The target was transposon Tn3 resolvase, from bacteria.

Target sequence: MRLFGYARVSTSQQSLDLQVRALKDAGVKANRIFTDKASGSSTDREGLDLLRMKVEEGDVILVKKLDRLGRDTADMIQLIKEFDAQGVAVRFIDDGISTDGDMGQMVVTALLQS

Starting nanobody, numbered sequentially: QVQLVESGGGLVQAGGSLRLSCAASGFTGVELDMAWFRRAPGKEREFVAAINSIDGRLFYTDSVKGRFTISRDHAKNTVSLQMNSLRPEDTAVYYCAAKAYDYYTDRIPRYWGQGTRVTVSA

Modelled complex:
Amino acid sequence: MRLFGYARVSTSQQSLDLQVRALKDAGVKANRIFTDKASGSSTDREGLDLLRMKVEEGDVILVKKLDRLGRDTADMIQLIKEFDAQGVAVRFIDDGISTDGDMGQMVVTALLQS
Amino acid sequence: QVQLVESGGGLVQAGGSLRLSCAASGFTGVELDMAWFRRAPGKEREFVAAINSIDGRLFYTDSVKGRFTISRDHAKNTVSLQMNSLRPEDTAVYYCAAKAYDYYTDRIPRYWGQGTRVTVSA
């Protein structure tokens, strides 16, 4: 099992640095942390795209909060489903949520109801 | 059944070039990416390069940028890796890989070739 990290902000470098620190504190190696900043479109996420290319079945992606993975509920659900179909779990540190196993289906259901 | 078959590996001196090719067949659903990974002796398999099959974007690990070029021939359904300025550190078994939707299981597995060995002598 390998740990990867993803962090995303619109403009604040201080917020990005805090997310990266949280990922390192959770045990993610620095070379396995991917970041995006000031994304103007849902399709222009170079850090996320490189992460998607590198992960393999059995890997875990750590994200600080739910809203750091995607821009809206539909985008987050799509990303979670794509990772699950590849055998890759996503864990949200602050929310205490993980998408693997039965918990993953519960997370998707909760997001659709919110 | 999905098959990925690599070719083009061999022995080359440092500073030389090799071109790897991978022929892909048997996908039941949409192909999402094609990639090259490598495994050096005693090390974990690592990502080298990829092409996104939907938008054509290219990705490289830092250690190969400017030296390796991934390309794709849609007509032949092949992906190639041009490797220039080879170093002894590039010595590894190189694996072709693809992520594709599998219609029968409704999942997106990563498929692997059997590998082709590249040896770069000092």

Every structure and outcome here reflects a computational prediction of the interface, not a laboratory measurement.

The first step put isoleucine in place of Glu31 in the binder's CDR1 and arginine in place of Tyr104 in CDR3. Neither original residue had a steady contact with the target. Predicted affinity increased relative to the starting design. The new side chains made no steady contacts either, so the interface did not explain the gain. Both mutations went into the parent sequence, the design on which further changes were made.

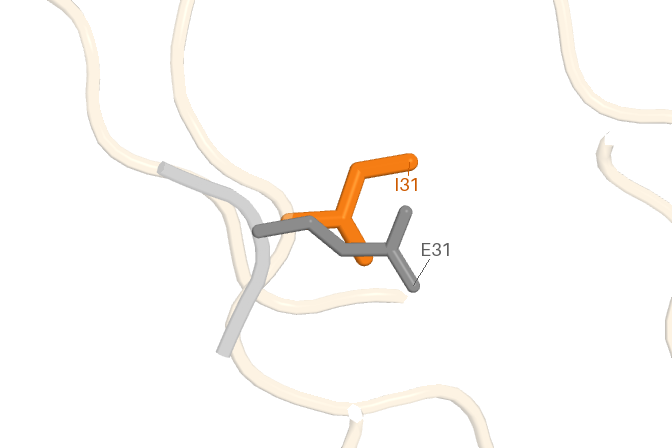
Isoleucine (orange) in place of binder Glu31 (gray), with no target residue (blue in these close-ups) near enough to draw. Only one of the repeated predictions is pictured each time, with dashes for its possible hydrogen bonds; some don't hold up in repeat predictions, and the text doesn't count them.

Next came alanine in place of Ser53, a CDR2 residue with no lasting hold on the target. One would expect this variant to bind about as tightly as the parent sequence. Alanine found no partner either, suggesting that the hydroxyl mattered little. The parent sequence kept its serine.

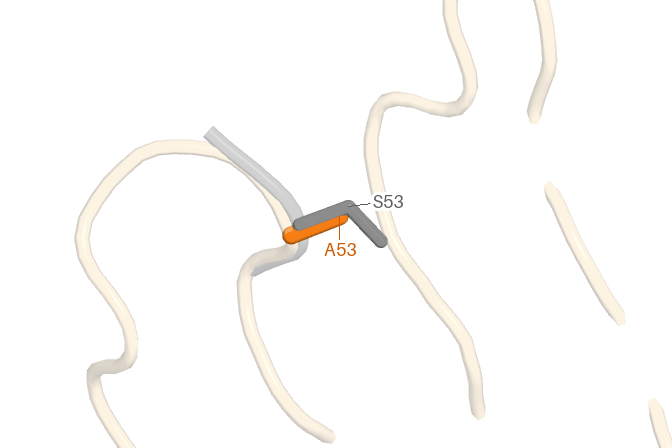
Alanine in place of binder Ser53, with no target residue close enough to show.

Threonine in place of Asp33 was paired with tyrosine in place of Arg57. The aspartate had rested against target Met53, and the arginine had formed a salt bridge with target Asp49. Together, the mutations were predicted to hinder binding severely, and no reliable pose emerged. Losing the charge pair was a plausible cause, though the change at position 33 could also have contributed.

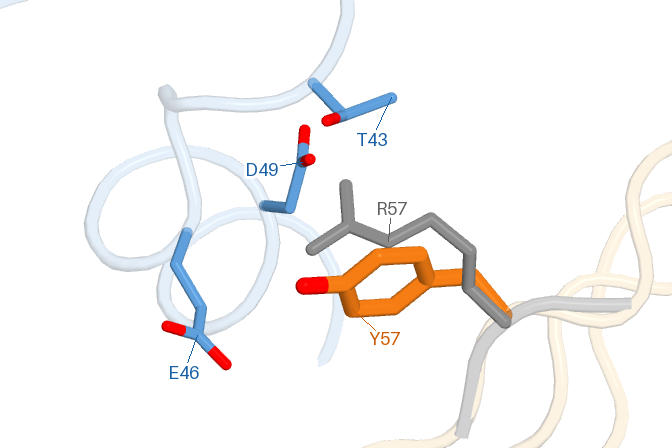
Tyrosine in place of binder Arg57, overlaid on the earlier pose near target Thr43, Glu46 and Asp49.

The following step put arginine in place of Asn52, which only grazed target Met53, and again alanine in place of the noncontacting Ser53. Computed affinity rose above that of the parent sequence. Binder Arg52 lay against target Met53 and formed a salt bridge with target Asp49, while binder Arg107 gained one with target Asp84. These gains apparently outweighed the nearby positive charge of the target's own Arg52. Ala53 still had no steady contact, making the arginine the likelier contributor. Both mutations were carried forward.

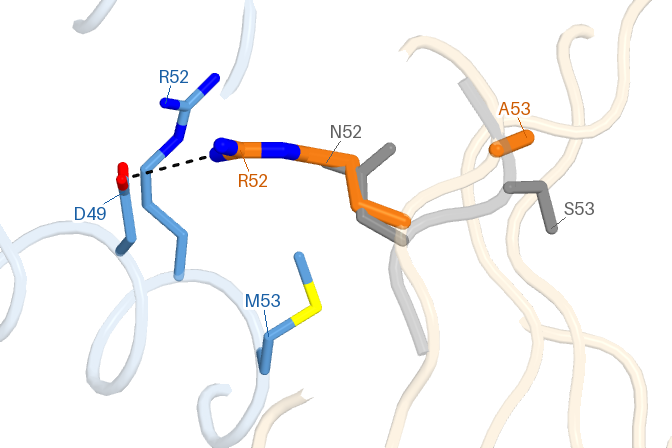
Arginine and alanine in place of binder Asn52 and Ser53, with target Asp49, Arg52 and Met53.

Serine in place of that new Arg52 was then combined with leucine in place of Phe59, whose ring covered target Asp49, Leu50 and Met53. This variant would be expected to bind far more weakly than the parent sequence. Leucine reached the same residues, but serine lost the arginine's contacts. The bridge from binder Arg107 to target Asp84 also disappeared, and a new one from binder Lys65 to target Glu46 apparently could not compensate.

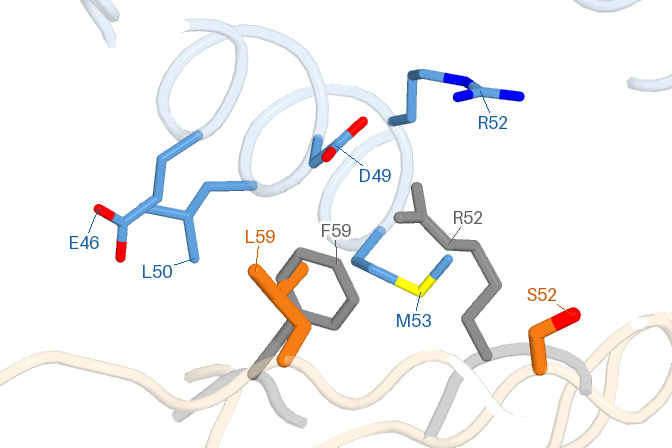
Leucine and serine in place of binder Phe59 and Arg52, with target Glu46, Asp49, Leu50, Arg52 and Met53.

Another step put isoleucine in place of Phe59 and aspartate in place of Ile108, which sat against target Ala85 and Gln86 and shared a backbone hydrogen bond with Ala85. In the model, this hindered binding greatly. Ile59 missed target Leu50, and Asp108 kept its contacts with Ala85 but lost Gln86. Binder Lys99 lost its hydrogen bonds and binder Arg52 came off target Met53, although the Lys65 bridge appeared again. Poorer packing at both sites may have unsettled the neighbors.

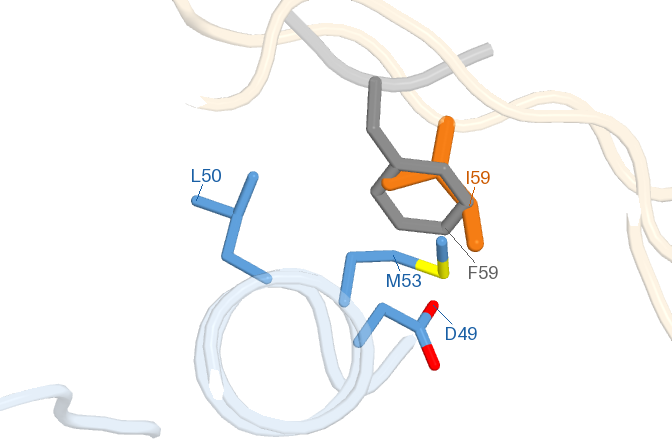
Isoleucine in place of binder Phe59, beside target Asp49, Leu50 and Met53.

Tyrosine in place of Phe59 came with tyrosine in place of Lys99. That CDR3 lysine had hydrogen-bonded to the backbone of target Arg52 and to target Gln86, against which it also leaned. Predicted affinity fell far below that of the parent sequence. The binder could not be placed with confidence, so any reason was tentative, but a rigid phenol would be a poor substitute for lysine's flexible, charged donor.

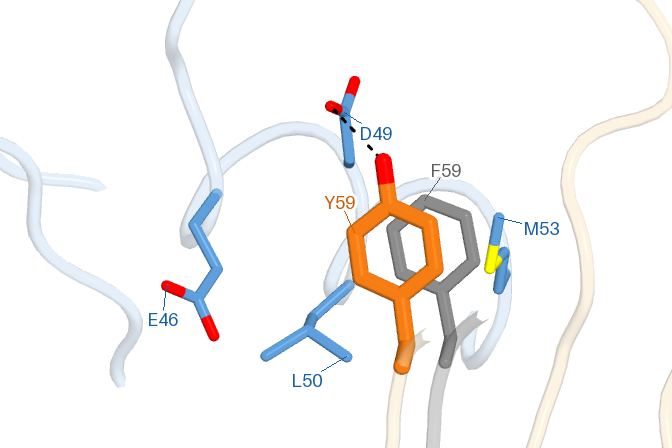
Tyrosine in place of binder Phe59, near target Glu46, Asp49, Leu50 and Met53.

Lysine was then tried in place of both binder Arg52 and Arg107. Besides its salt bridge, Arg107 had hydrogen-bonded to the backbone of target Asp84 and Ala85 and packed against the latter. One would expect much weaker binding from this variant. Lys52 stayed on target Met53 and near target Arg52 but lost the bridge to Asp49, while Lys107 merely brushed Ala85. Charge alone seemed insufficient, perhaps because lysine lacks arginine's reach and broad array of donors.

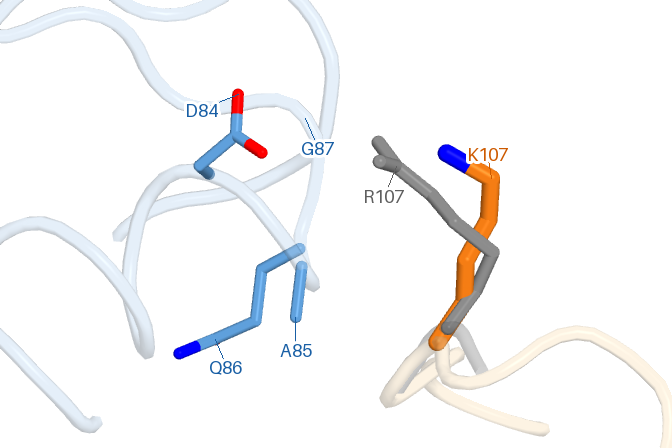
Lysine in place of binder Arg107, with target Asp84, Ala85, Gln86 and Gly87.

In CDR1, proline went in place of Leu32, which had no steady target contact. The mutation was predicted to help binding, and it joined the parent sequence. Proline did not engage the target either. It may have restricted the loop to a useful shape, but the contacts offered no explanation.

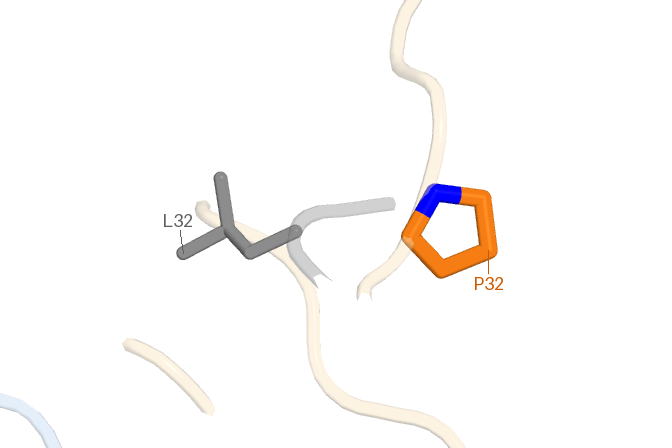
Proline in place of binder Leu32, with the old binder overlaid on the new pose and no target residue close enough to draw.

Lysine in place of Arg57, a partner of target Asp49, was paired with tyrosine in place of Lys99, the donor to target Arg52 and Gln86. Modelled affinity dropped sharply relative to the parent sequence, and there was no trustworthy pose to inspect. Tyr99 had now appeared in two such variants, which cast suspicion on it without clearing Lys57.

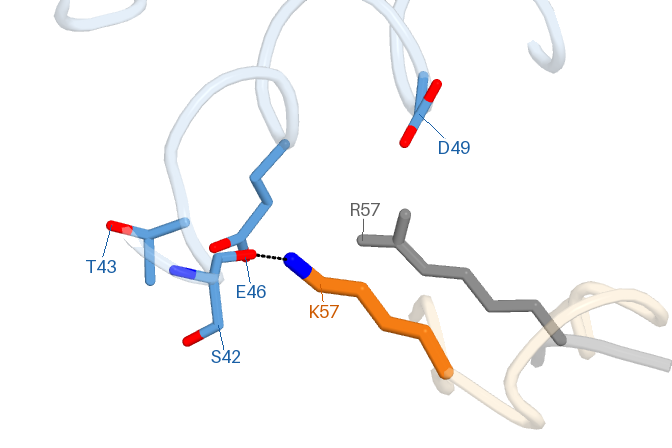
Lysine in place of binder Arg57, near target Ser42, Thr43, Glu46 and Asp49.

Glutamate in place of Lys99 accompanied tyrosine in place of Phe59, altering both that donor and the ring over target Leu50 and Met53. This variant would be expected to bind far less tightly. No dependable complex was obtained. Glutamate reverses the charge and cannot donate to a backbone carbonyl, a reasonable explanation, although the tyrosine's share remained unknown.

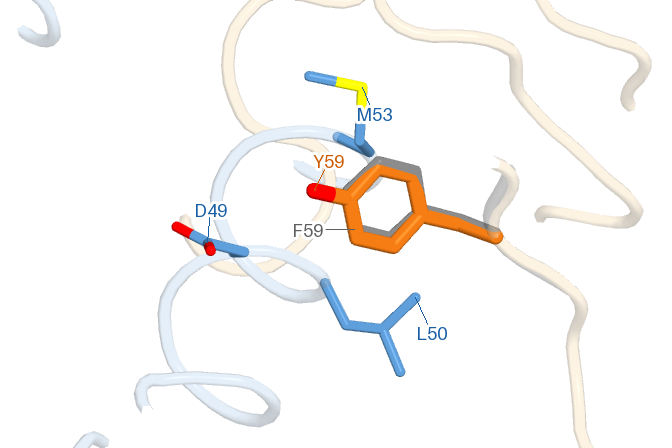
Tyrosine in place of binder Phe59, superimposed on the earlier pose with target Asp49, Leu50 and Met53.

The next step put tryptophan in place of Lys99 and histidine in place of Asp106, which only skimmed target Ala85. The pair was predicted to hinder binding badly. Histidine was just as peripheral as aspartate. Tryptophan settled against target Met53 and Gln86 without the lysine's hydrogen bonds, and binder Arg52 lost its packing on Met53. Added bulk apparently could not replace those polar contacts.

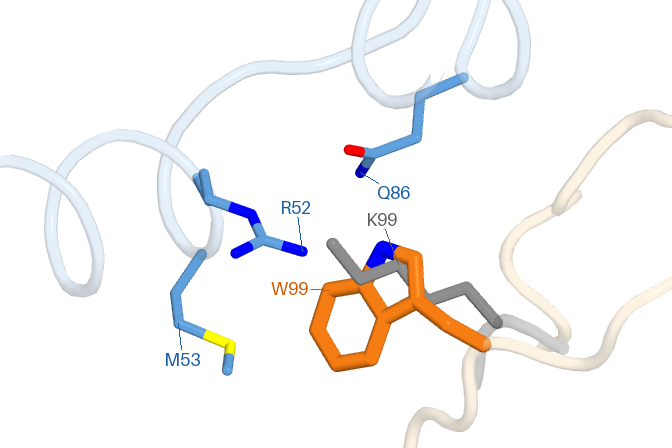
Tryptophan in place of binder Lys99, among target Arg52, Met53 and Gln86.

Serine in place of Arg107 was tested alone, changing the side chain that held target Asp84 and Ala85. Computed affinity decreased relative to the parent sequence. Serine made only glancing contact with Ala85, and was probably too short to supply the salt bridge or the bonds to the target backbone.

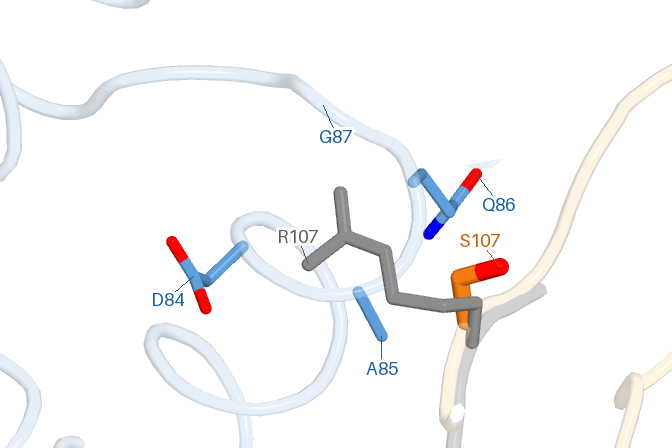
Serine in place of binder Arg107, beside target Asp84, Ala85, Gln86 and Gly87.

Valine in place of Phe59, the ring lying across target Asp49, Leu50 and Met53, was also a single mutation. One would expect it to bind much more weakly than the parent sequence. Valine retained Asp49 and Leu50 but no longer reached Met53, while binder Lys65 again paired with target Glu46. Since the leucine variant had kept all the phenylalanine's partners and also fared badly, the ring's breadth may have mattered as well as its reach, though that variant had a second mutation.

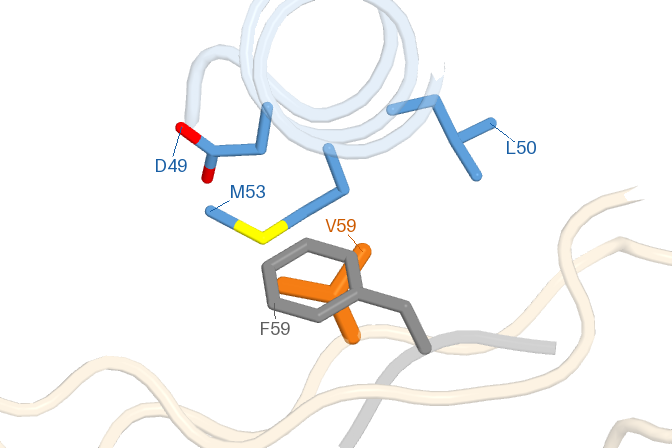
Valine in place of binder Phe59, with target Asp49, Leu50 and Met53.

Tryptophan in place of Arg107 and valine in place of Ile108 changed the CDR3 stretch facing target Asp84 through Gln86. In the prediction, they strongly hindered binding. Valine preserved the isoleucine's contacts, tryptophan rested on target Ala85 and Gln86, and binder Lys99 added packing against Gln86. The arginine's salt bridge and hydrogen bonds were gone, however, which seemed the likeliest cost.

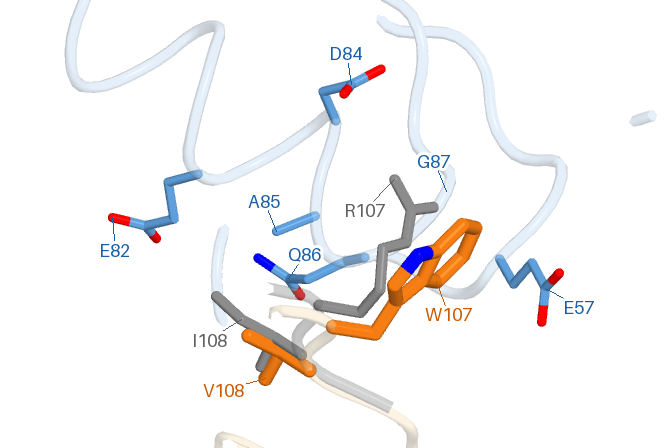
Tryptophan and valine in place of binder Arg107 and Ile108, with target Glu57, Glu82 and Asp84 through Gly87.

Tyrosine in place of Arg107 was combined with methionine in place of Arg110, which had hydrogen-bonded to the backbone of target Met53 and Val55. Predicted affinity was far lower than for the parent sequence. Tyrosine bonded to target Glu57 and lay against Ala85 and Gln86, but methionine scarcely met Val55 and Glu56. Binder Lys99 gained a bond to the Val55 backbone, and binder Phe47 left Met53. The new bonds apparently did not make up for those of the arginines.

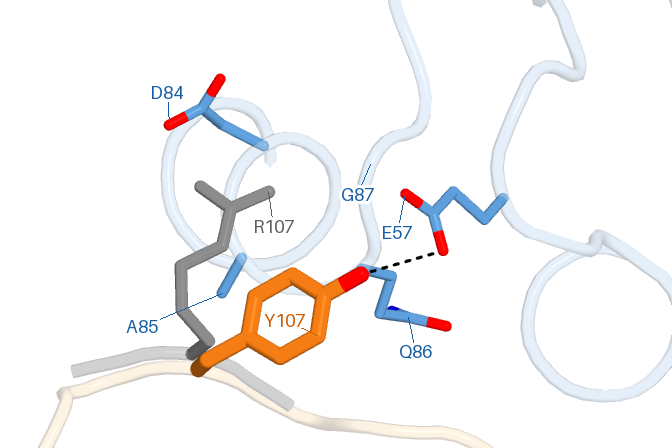
Tyrosine in place of binder Arg107, near target Glu57 and Asp84 through Gly87.

Lysine in place of binder Arg52 came with serine in place of Lys99, affecting a salt bridge to target Asp49 and the hydrogen bonds to target Arg52 and Gln86. Far weaker binding would be expected of this variant. Its position on the target was uncertain, though both replacements were shorter and may have failed to reach the old partners.

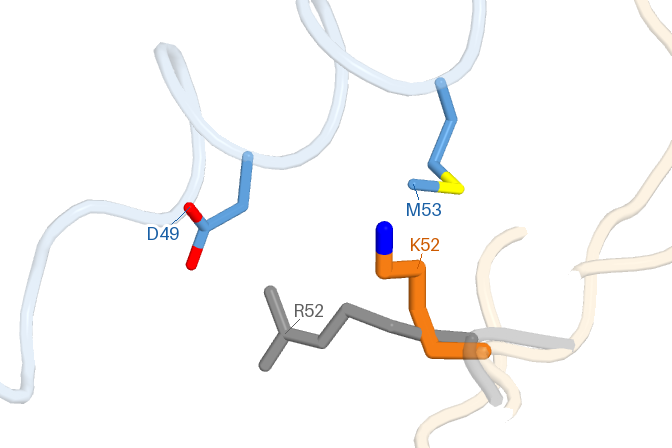
Lysine in place of binder Arg52, laid over the earlier pose beside target Asp49 and Met53.

Glutamine in place of Lys99 changed only the donor to target Gln86 and the target Arg52 backbone. By itself, it was predicted to hinder binding severely. Glutamine hardly touched either partner. Since it can also donate hydrogen bonds, lysine's length and positive charge probably both counted, consistent with every other replacement tried there.

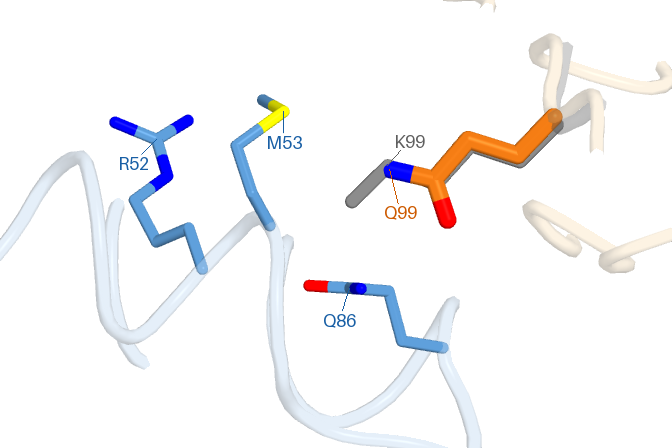
Glutamine in place of binder Lys99, with target Arg52, Met53 and Gln86.

Asparagine in place of binder Arg52 restored the starting residue where arginine had engaged target Asp49 and Met53. Modelled affinity decreased relative to the parent sequence. Asparagine made no salt bridge and only grazed Met53, although binder Arg57 gained packing against Asp49. Because binder Ala53 stayed in place, this supported crediting the earlier gain to the arginine.

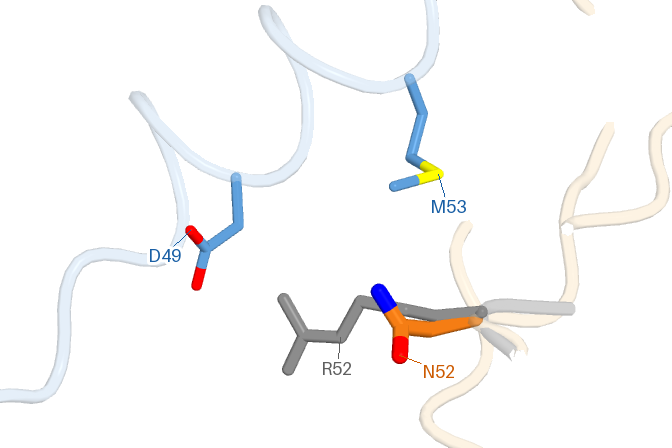
Asparagine in place of binder Arg52, next to target Asp49 and Met53.

The best design overall was the parent sequence established by the proline step, carrying Ile31, Pro32, Arg52, Ala53 and Arg104. Its interface was modelled with confidence, and it was predicted to bind far better than the starting nanobody.

Final sequence: QVQLVESGGGLVQAGGSLRLSCAASGFTGVIPDMAWFRRAPGKEREFVAAIRAIDGRLFYTDSVKGRFTISRDHAKNTVSLQMNSLRPEDTAVYYCAAKAYDYRTDRIPRYWGQGTRVTVSA

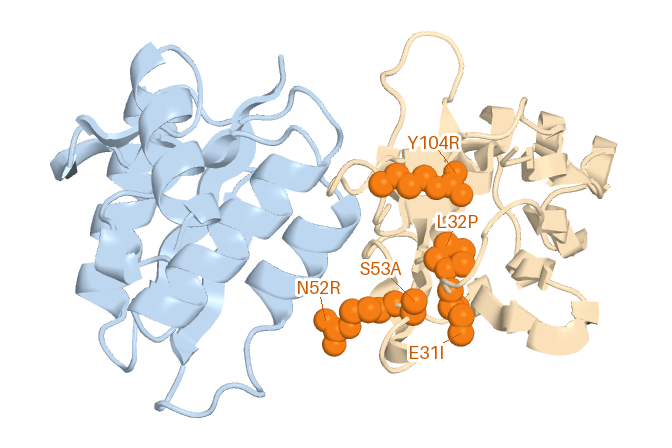
The whole final complex, with the target in pale blue, the binder in pale orange and the side chains that differ from the start as orange spheres.

For this target, the predictions favored a binder that covered the nonpolar patch at target Leu50 and Met53 and surrounded it with long, positively charged side chains. The clearest preferences, each backed by a single mutation, were phenylalanine at binder position 59 over that patch, lysine at 99 for target Gln86 and the target Arg52 backbone, arginine at 52 for target Asp49, and arginine at 107 for target Asp84 and Ala85.

Binder Arg57, Ile108 and Arg110 also looked worth keeping, for a salt bridge, nonpolar packing and bonds to the target backbone respectively, but each was changed only alongside another residue. Binder Phe47, Ala50 and Trp112 supplied further packing, and framework Glu44 and Arg45 paired with target Arg32 and Glu56, though none of these was varied. Away from the contacts, the predictions favored Pro32 and the combination of Ile31 with Arg104, for reasons that remained unclear.

The models argued against shrinking the ring at 59, replacing Lys99, or trading the contacting arginines for shorter or aromatic residues. Even variants that kept the charge with lysine fared poorly, so the favored side chains seemed to need reach and hydrogen-bonding geometry as well as charge.